Nanobody substitutions at an interface with mouse mucosal pentraxin

The starting design is a 118-residue nanobody that sits on mouse mucosal pentraxin mainly through CDR2 and CDR3. Nothing here has been assayed: the structures and all effects on binding are computed.

Target sequence: QTDMKGKAFIFPQESSTAYVSLIPKVRKSLQNFTLCMKAFTDLTRPYSIFSYNTRTKDNEILLFVENIGEYMFYVGNLVAIFKAPTNLPDPVRICVNWESVSGIAEFWLNGKPLGRKGLNKGYTVGGDAMIIIGQEQDSFGGNFDAKQSFVGEIWDVSLWDHVVPLEKVSDSCNNGNLINWQALNYEDNGYVVIKPKLWP

Starting nanobody: EVQLVESGGGLVQAGGSLRLSCAASGFTFSEKSMGWYRQAPGKQRVVVASIFVDGSTNYPDSVKGRFTISRDNAKNTVYLQMNSLKPEDTAVYYCAKNLGPRKRGDHWGQGTQVTVSS

Backbone model:
């Protein structure tokens, strides 16, 4: 486990080979989850921020940006779309939670809610997953497309197996019980660089 | 070399049914998740049915209970049975290899138009 506090993964250029796999503390199916992360990019094309596939289920969780300010959140390959105003390229803090019983996906950007939408009510997210940042998985752990790859910096990635009230998640809260930024298990592949984060 | 050819679209009255087919070639069909997507004019292409490698299926609430995806691995064909059709189901329907967001048409078929009249 690595304490990544104050550090970021840098994906310096478009690639079909650069990614980081995140290894959760326990592999379990999910009736609820909360995902938070920070990112910076100046990409204007589509890109993947967070990709979670099982051996049999594509896009079990996927956070994908189709257009600037248009966030595509997938659970079990069904999608909810959250739109935000777009100005200059700035780092973003993204938090999203999902609850199976109600089907509610709740999306927050930079501490402000973008809303709630119904998504895949009654579904259970499979637990035996490959979790990847930097690439979108077209198959389990692979089949990457450079035109969906992330270029920029990602930090403060946290995953919880429950709904966390997002108005209460502090900007420095990085202690997810499945993925904990301060005790991170990861493997980096290809051209990925770790440096101190540029943004507080 | 990947080819996906949709068929079975047409004009139907509200409350009616259609069955779409997608003939697939150029890949190992049984090893891939497949999906049906639709795109209405001026709108994004959105998933309406997924069938995963393990045979499980998934549908958004807007079509759940009315649409059924199935596959025949021996015929390399995926199907969409659409019942109780509504005018808001009017769209071009696309078959897709590999699920999720896609760029250009490299894993899409040409689409088949479904028009539901009131």
């Amino acid at each position: 486990q690595t304490d990544m506090k104050g550090k970021a993964f840098i994906f310096p250029q478009e690639s079909s080979t650069a990614y980081v796999s995140l290894i959760p503390k326990v592999r379990k199916s999910l009736q609820n989850f909360t995902l938070c992360m920070k990112a910076f990019t100046d990409l204007t094309r589509p890109y993947s921020i967070f990709s979670y596939n099982t051996r049999t289920k594509d896009n079990e969780i996927l956070l994908f940006v189709e257009n600037i300010g248009e966030y595509m959140f997938y659970v079990g390959n069904l999608v909810a779309i959250f739109k935000a105003p777009t100005n200059l390229p700035d780092p973003v803090r993204i938090c999203v939670n999902w609850e199976s019983v109600s089907g509610i996906a709740e999306f927050w950007l930079n501490g402000k809610p973008l809303g709630r939408k119904g998504l895949n009510k009654g579904y259970t997210v499979g637990g035996d997953a490959m979790i990847i940042i930097g690439q979108e998985q077209d198959s389990f752990g692979g089949n990457f497309d450079a035109k969906q790859s992330f270029v920029g910096e990602i930090w403060d990635v946290s995953l919880w197996d429950h709904v966390v009230p997002l108005e209460k998640v502090s900007d420095s809260c990085n202690n997810g019980n499945l993925i904990n930024w301060q005790a991170l298990n990861y493997e980096d592949n290809g051209y990925v660089v770790i440096k101190p984060k540029l943004w507080p | 070399e990947v080819q996906l050819v949709e068929s079975g679209g047409g004009l139907v009255q509200a409350g009616g049914s259609l069955r779409l087919s997608c003939a697939a070639s150029g890949f190992t069909f049984s090893e891939k998740s497949m999906g049906w997507y639709r795109q209405a004019p001026g709108k994004q292409r959105v998933v309406v049915a997924s069938i995963f490698v393990d045979g499980s299926t998934n549908y958004p609430d807007s079509v759940k209970g009315r649409f059924t995806i199935s596959r025949d691995n021996a015929k390399n064909t995926v199907y969409l049975q659409m019942n109780s059709l509504k005018p808001e189901d009017t769209a071009v329907y696309y078959c897709a290899k590999n699920l999720g967001p896609r760029k250009r048409g490299d894993h899409w078929g040409q689409g088949t138009q479904v028009t539901v009249s009131s």

Numbering runs sequentially along each chain, without an antibody scheme. CDR2 lies against the target's loop residues Thr56, Lys57, Gly76 and Asn77. In CDR3, the binder's Pro101 rests on a hydrophobic patch formed by the target's strand residues Leu62, Phe64 and Tyr74.

Step 1. The substitution is glycine 100 to leucine in CDR3, where the glycine backbone hydrogen-bonds to target Asn77. If it is made, the prediction is that the nanobody probably binds worse, so glycine stays. Leu100 loses that bond and lies against target Leu62, Phe64, Tyr74 and Glu136, while binder Pro101 comes off Leu62 and Phe64. The leucine seems to compete for a patch its neighbour already fills.

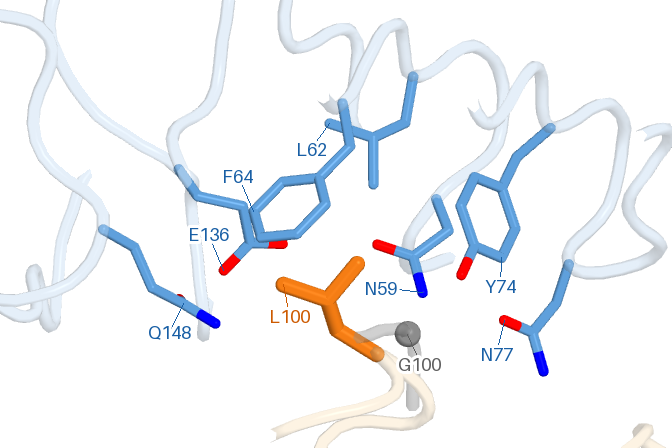
Glycine 100 to leucine, with the old residue gray, the new one orange, and target residues including Leu62, Phe64, Tyr74 and Asn77 blue. Throughout, dashed lines are the polar contacts of just the one model drawn; a bond that most other predictions lack is treated as absent in the text.

Step 2. Asparagine 58 to glutamine lengthens a CDR2 side chain that hydrogen-bonds to the target's Gly76 backbone and Asn120 and touches its Leu78 and Tyr123. Flag this one as looser than the running best in the prediction, so it is dropped. Gln58 keeps only the Tyr123 contact. The extra methylene likely pushes the amide past its partners.

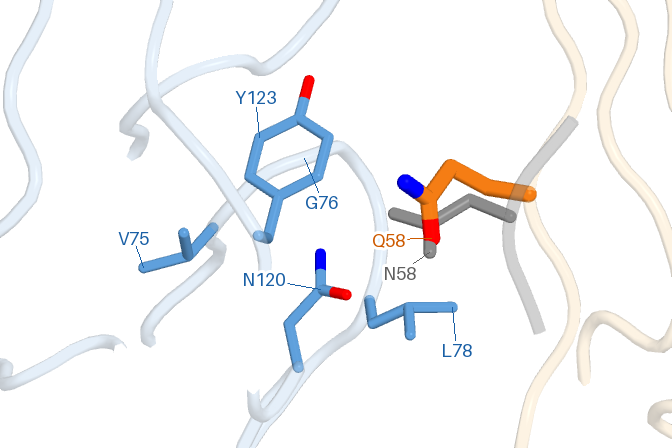
Asparagine 58 to glutamine beside target Gly76, Leu78, Asn120 and Tyr123.

Step 3. Serine 50 to histidine replaces a small CDR2 residue that hydrogen-bonds to target Asn77. With it introduced, predicted affinity falls sharply, and serine stays. His50 still bonds to Asn77 and also presses against it, but binder Leu99 loses its hold on target Asn59 and Asn77. The ring may be too bulky to let CDR3 settle alongside.

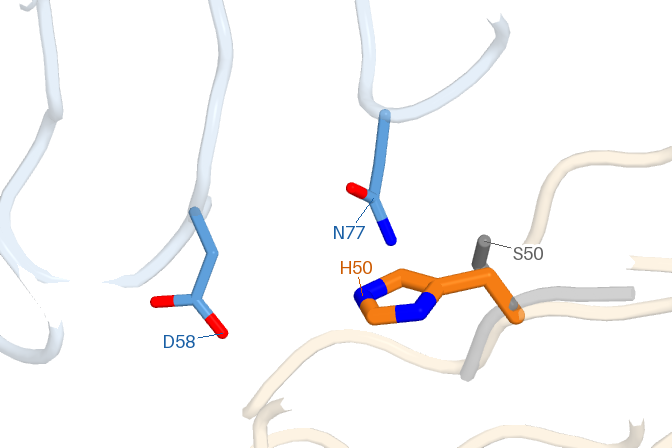
Serine 50 to histidine beside target Asp58 and Asn77.

Step 4. Leucine 99 to arginine alters a CDR3 residue that leans on target Asp58 and Asn77 and bonds through its backbone to target Asn59. This is expected to make the nanobody a weaker binder than the running best, and it is not kept. Arg99 retains the backbone bond and forms a salt bridge with target Asp138, but the leucine's packing goes, as does binder Asp54's grip on target Thr56. The charge pair apparently cannot repay those losses.

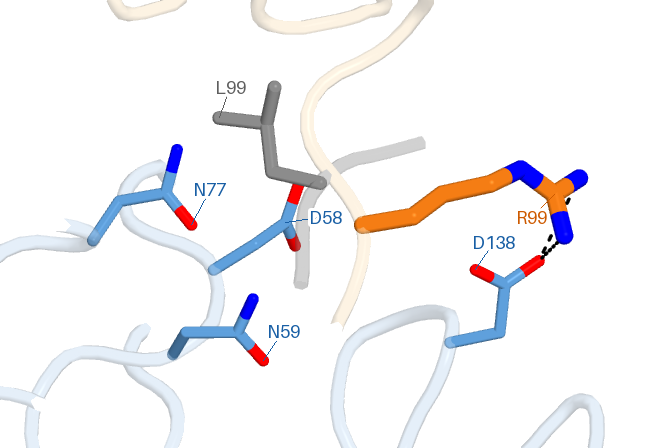
Leucine 99 to arginine with target Asp58, Asn59, Asn77 and Asp138.

Step 5. Let's talk about valine 53 to lysine, in CDR2, where valine only grazes target Thr56. It leaves predicted binding about the same, so valine stays. Lys53 rests against Thr56 and hydrogen-bonds to the backbone of target Arg55, while binder Gly100 loses its bond to target Asn77. Gains and losses may simply cancel.

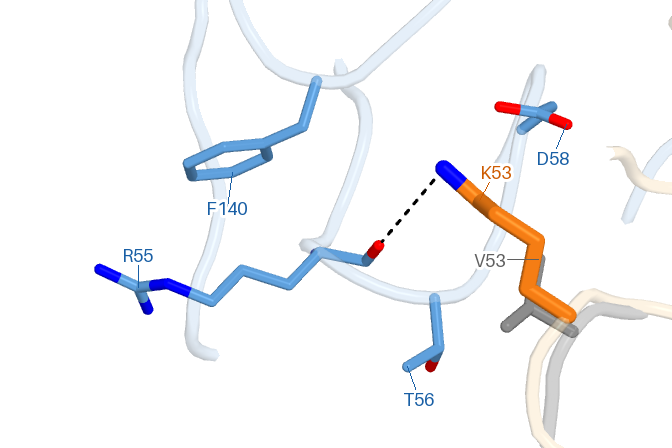
Valine 53 to lysine with target Arg55, Thr56, Asp58 and Phe140.

Step 6. Asparagine 58 to tyrosine puts a ring where the amide contacts target Gly76, Leu78, Asn120 and Tyr123. For this variant, we'd expect binding to be far weaker than the running best's, and it is dropped. The nanobody cannot be placed reliably, so there are no contacts to interpret. Lack of room is a plausible guess, given the glutamine result.

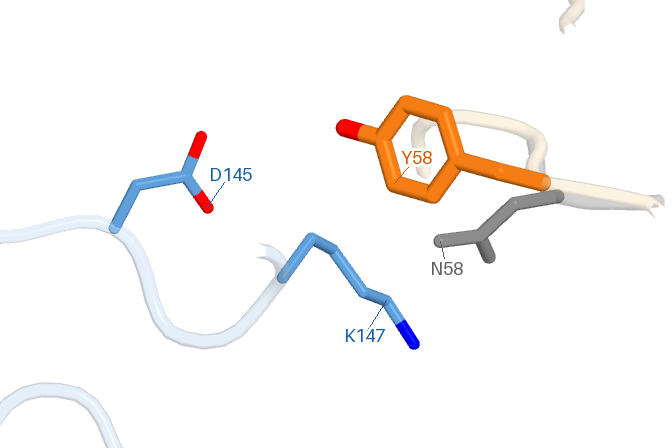
Asparagine 58 to tyrosine, with the earlier binder superimposed on the variant and target Asp145 and Lys147 drawn.

Step 7. Valine 53 to leucine extends the side chain that just brushes target Thr56. If it is made, the nanobody is predicted to bind better, and this becomes the running best. Leu53 settles against Thr56, and the two backbones hydrogen-bond. Like lysine, leucine reaches further than valine, but it costs no contacts elsewhere, which may explain the difference.

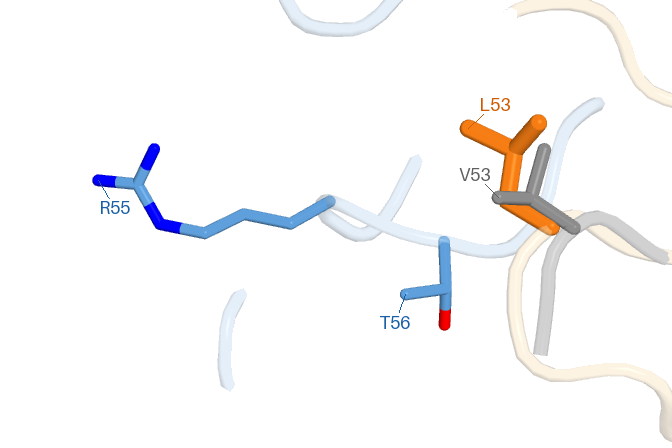
Valine 53 to leucine beside target Arg55 and Thr56.

Step 8. Arginine 102 to serine trims a CDR3 residue whose backbone hydrogen-bonds to target Gln148. Flag its computed binding as about level with the running best, so arginine stays. Ser102 makes the same bond, which suggests that the side chain contributes little in this design.

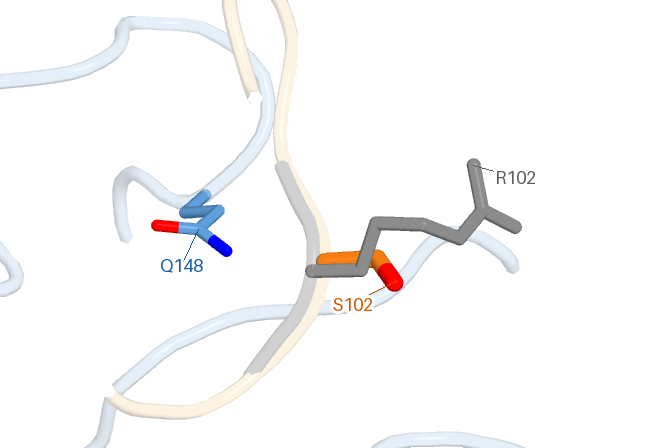
Arginine 102 to serine beside target Gln148.

Step 9. Phenylalanine 52 to aspartate swaps a CDR2 ring lying against target Lys57 and Asn77 for a short acid. With it introduced, modelled affinity drops steeply, so phenylalanine stays. No trustworthy arrangement of the complex emerges. Presumably the ring supplies a broad packing surface that a small, strongly hydrated carboxylate cannot.

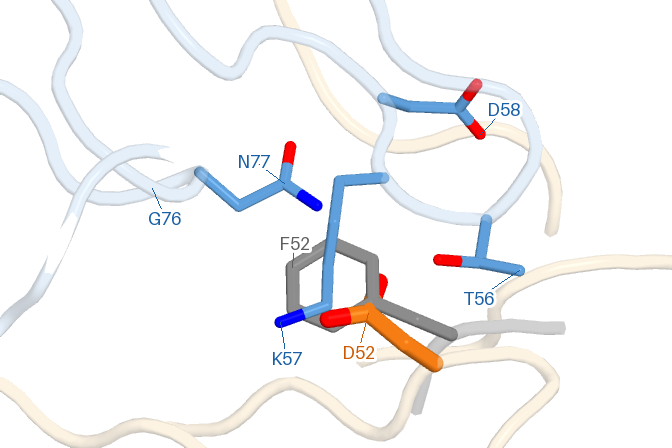
Phenylalanine 52 to aspartate with target Thr56, Lys57, Asp58, Gly76 and Asn77.

Step 10. Aspartate 54 to glutamine changes a CDR2 residue that both touches and hydrogen-bonds to target Thr56. This is predicted to leave the nanobody binding less well than the running best, and it is not kept. The binder sits differently, with Gln54 against target Thr44 and Ile68. The short aspartate probably helps hold CDR2 in register at Thr56.

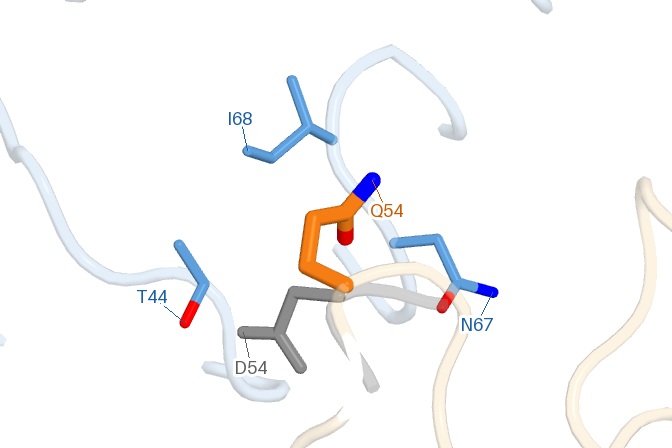
Aspartate 54 to glutamine, with the earlier binder superimposed on the variant and target Thr44, Asn67 and Ile68 drawn.

Step 11. Let's talk about lysine 103 to asparagine in CDR3. In the running best, the lysine forms salt bridges with target Glu136 and Asp138 and lies against Asp138 and Gln148. The substitution helps predicted binding and is carried forward with Leu53. Asn103 has no lasting target contact, but other binder residues move in: Lys32 pairs with target Asp138, Pro101 touches target Glu136, and Arg102 trades its bond to Gln148 for one to the Glu136 backbone. The benefit looks indirect, perhaps because these residues suit the acidic loop better.

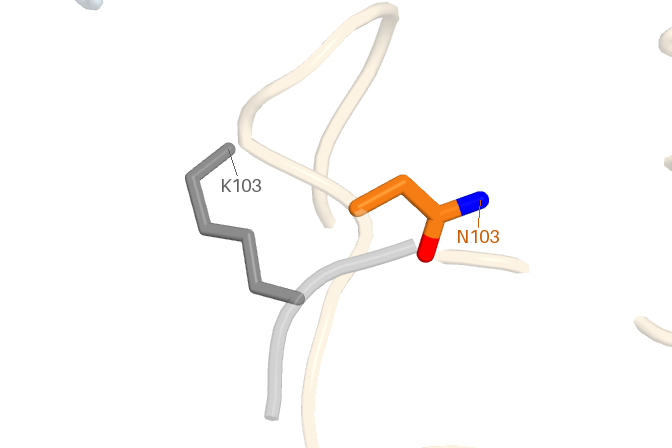
Lysine 103 to asparagine, with the earlier binder superimposed on the variant and no target residue near enough to draw.

Step 12. Asparagine 58 to threonine revisits the residue contacting target Gly76, Leu78, Asn120 and Tyr123. For this variant, we'd expect stronger binding than the running best's, and it takes over. Thr58 gives up the Asn120 bond but keeps the other contacts, and binder Phe52 now touches Gly76 too. A compact side chain with a hydroxyl and a methyl seems to fit where the larger glutamine and tyrosine do not.

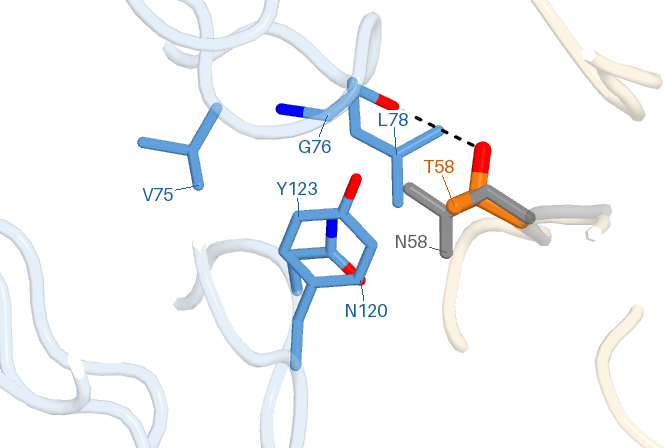
Asparagine 58 to threonine beside target Gly76, Leu78, Asn120 and Tyr123.

Step 13. Arginine 104 to glutamate reverses the charge of a CDR3 residue that rests on target Pro46 and forms a salt bridge with target Glu66. If it is made, the nanobody is predicted to bind far worse, so arginine stays. Glu104 hydrogen-bonds to target Asn143 but lies near the similarly charged target Asp138, and binder Leu53 loses its hold on target Thr56. Exchanging attraction for repulsion likely unsettles the wider interface.

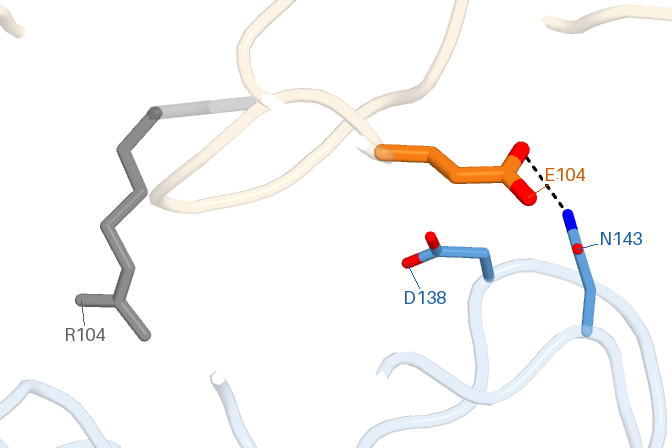
Arginine 104 to glutamate, with the earlier binder superimposed on the variant and target Asp138 and Asn143 drawn.

Step 14. Asparagine 98 to isoleucine replaces a CDR3 amide that touches and hydrogen-bonds to target Asp138. Flag this as much looser than the running best in the prediction, so asparagine stays. The modelled placement is too uncertain to show why, though a branched hydrocarbon cannot hydrogen-bond and would be a poor partner for a carboxylate.

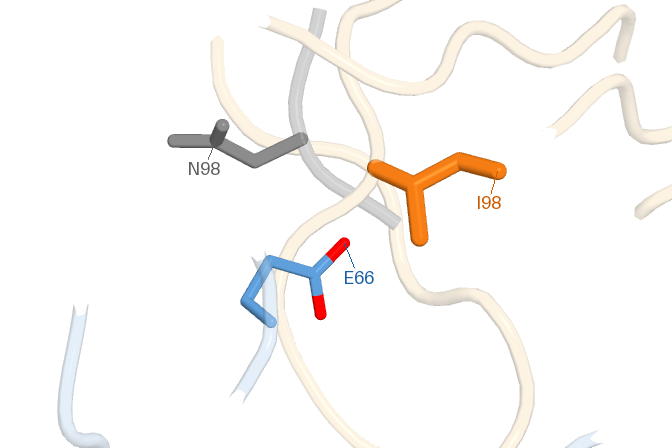
Asparagine 98 to isoleucine, with the earlier binder superimposed on the variant and target Glu66 drawn.

The best design overall combines valine 53 to leucine, lysine 103 to asparagine and asparagine 58 to threonine. It is predicted to bind far better than the start, with a confidently modelled interface.

Final nanobody: EVQLVESGGGLVQAGGSLRLSCAASGFTFSEKSMGWYRQAPGKQRVVVASIFLDGSTTYPDSVKGRFTISRDNAKNTVYLQMNSLKPEDTAVYYCAKNLGPRNRGDHWGQGTQVTVSS

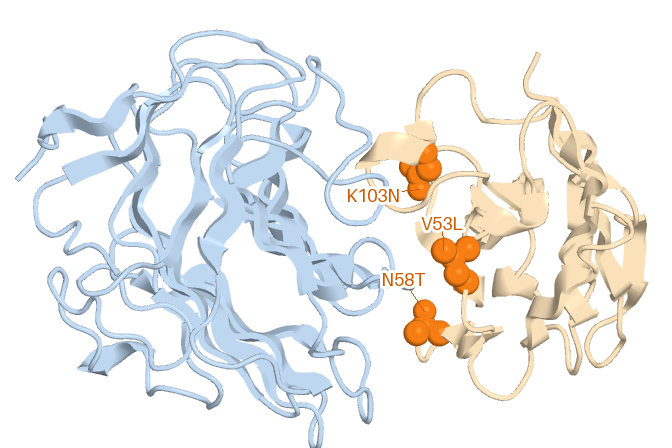
The whole final complex, with the target pale blue, the binder pale orange and the side chains that differ from the start as orange spheres.

So what does this target want? In the binder's CDR2, the predictions favor a close fit: small Ser50 at target Asn77, aromatic Phe52 across target Lys57, Gly76 and Asn77, and Leu53 with Asp54 at target Thr56. Compact Thr58 suits the space by target Gly76, Leu78 and Tyr123.

In CDR3, they favor keeping Leu99 and Gly100 by target Asn77, with Pro101 on the hydrophobic patch. The target's acids call for well-placed polar or positive partners: binder Asn98 at Asp138 and binder Arg104 at Glu66. Binder Arg102 ends up paired with target Glu136 and Asp138, although serine does about as well in an earlier design without those salt bridges.

The predictions disfavor larger side chains at binder positions 50, 58 and probably 100, acids at 52 or 104, glutamine at 54 and isoleucine at 98. Nor do they reward every salt bridge: arginine at 99 and lysine at 103 both reach the acidic loop, yet leucine and asparagine, respectively, are predicted to serve better.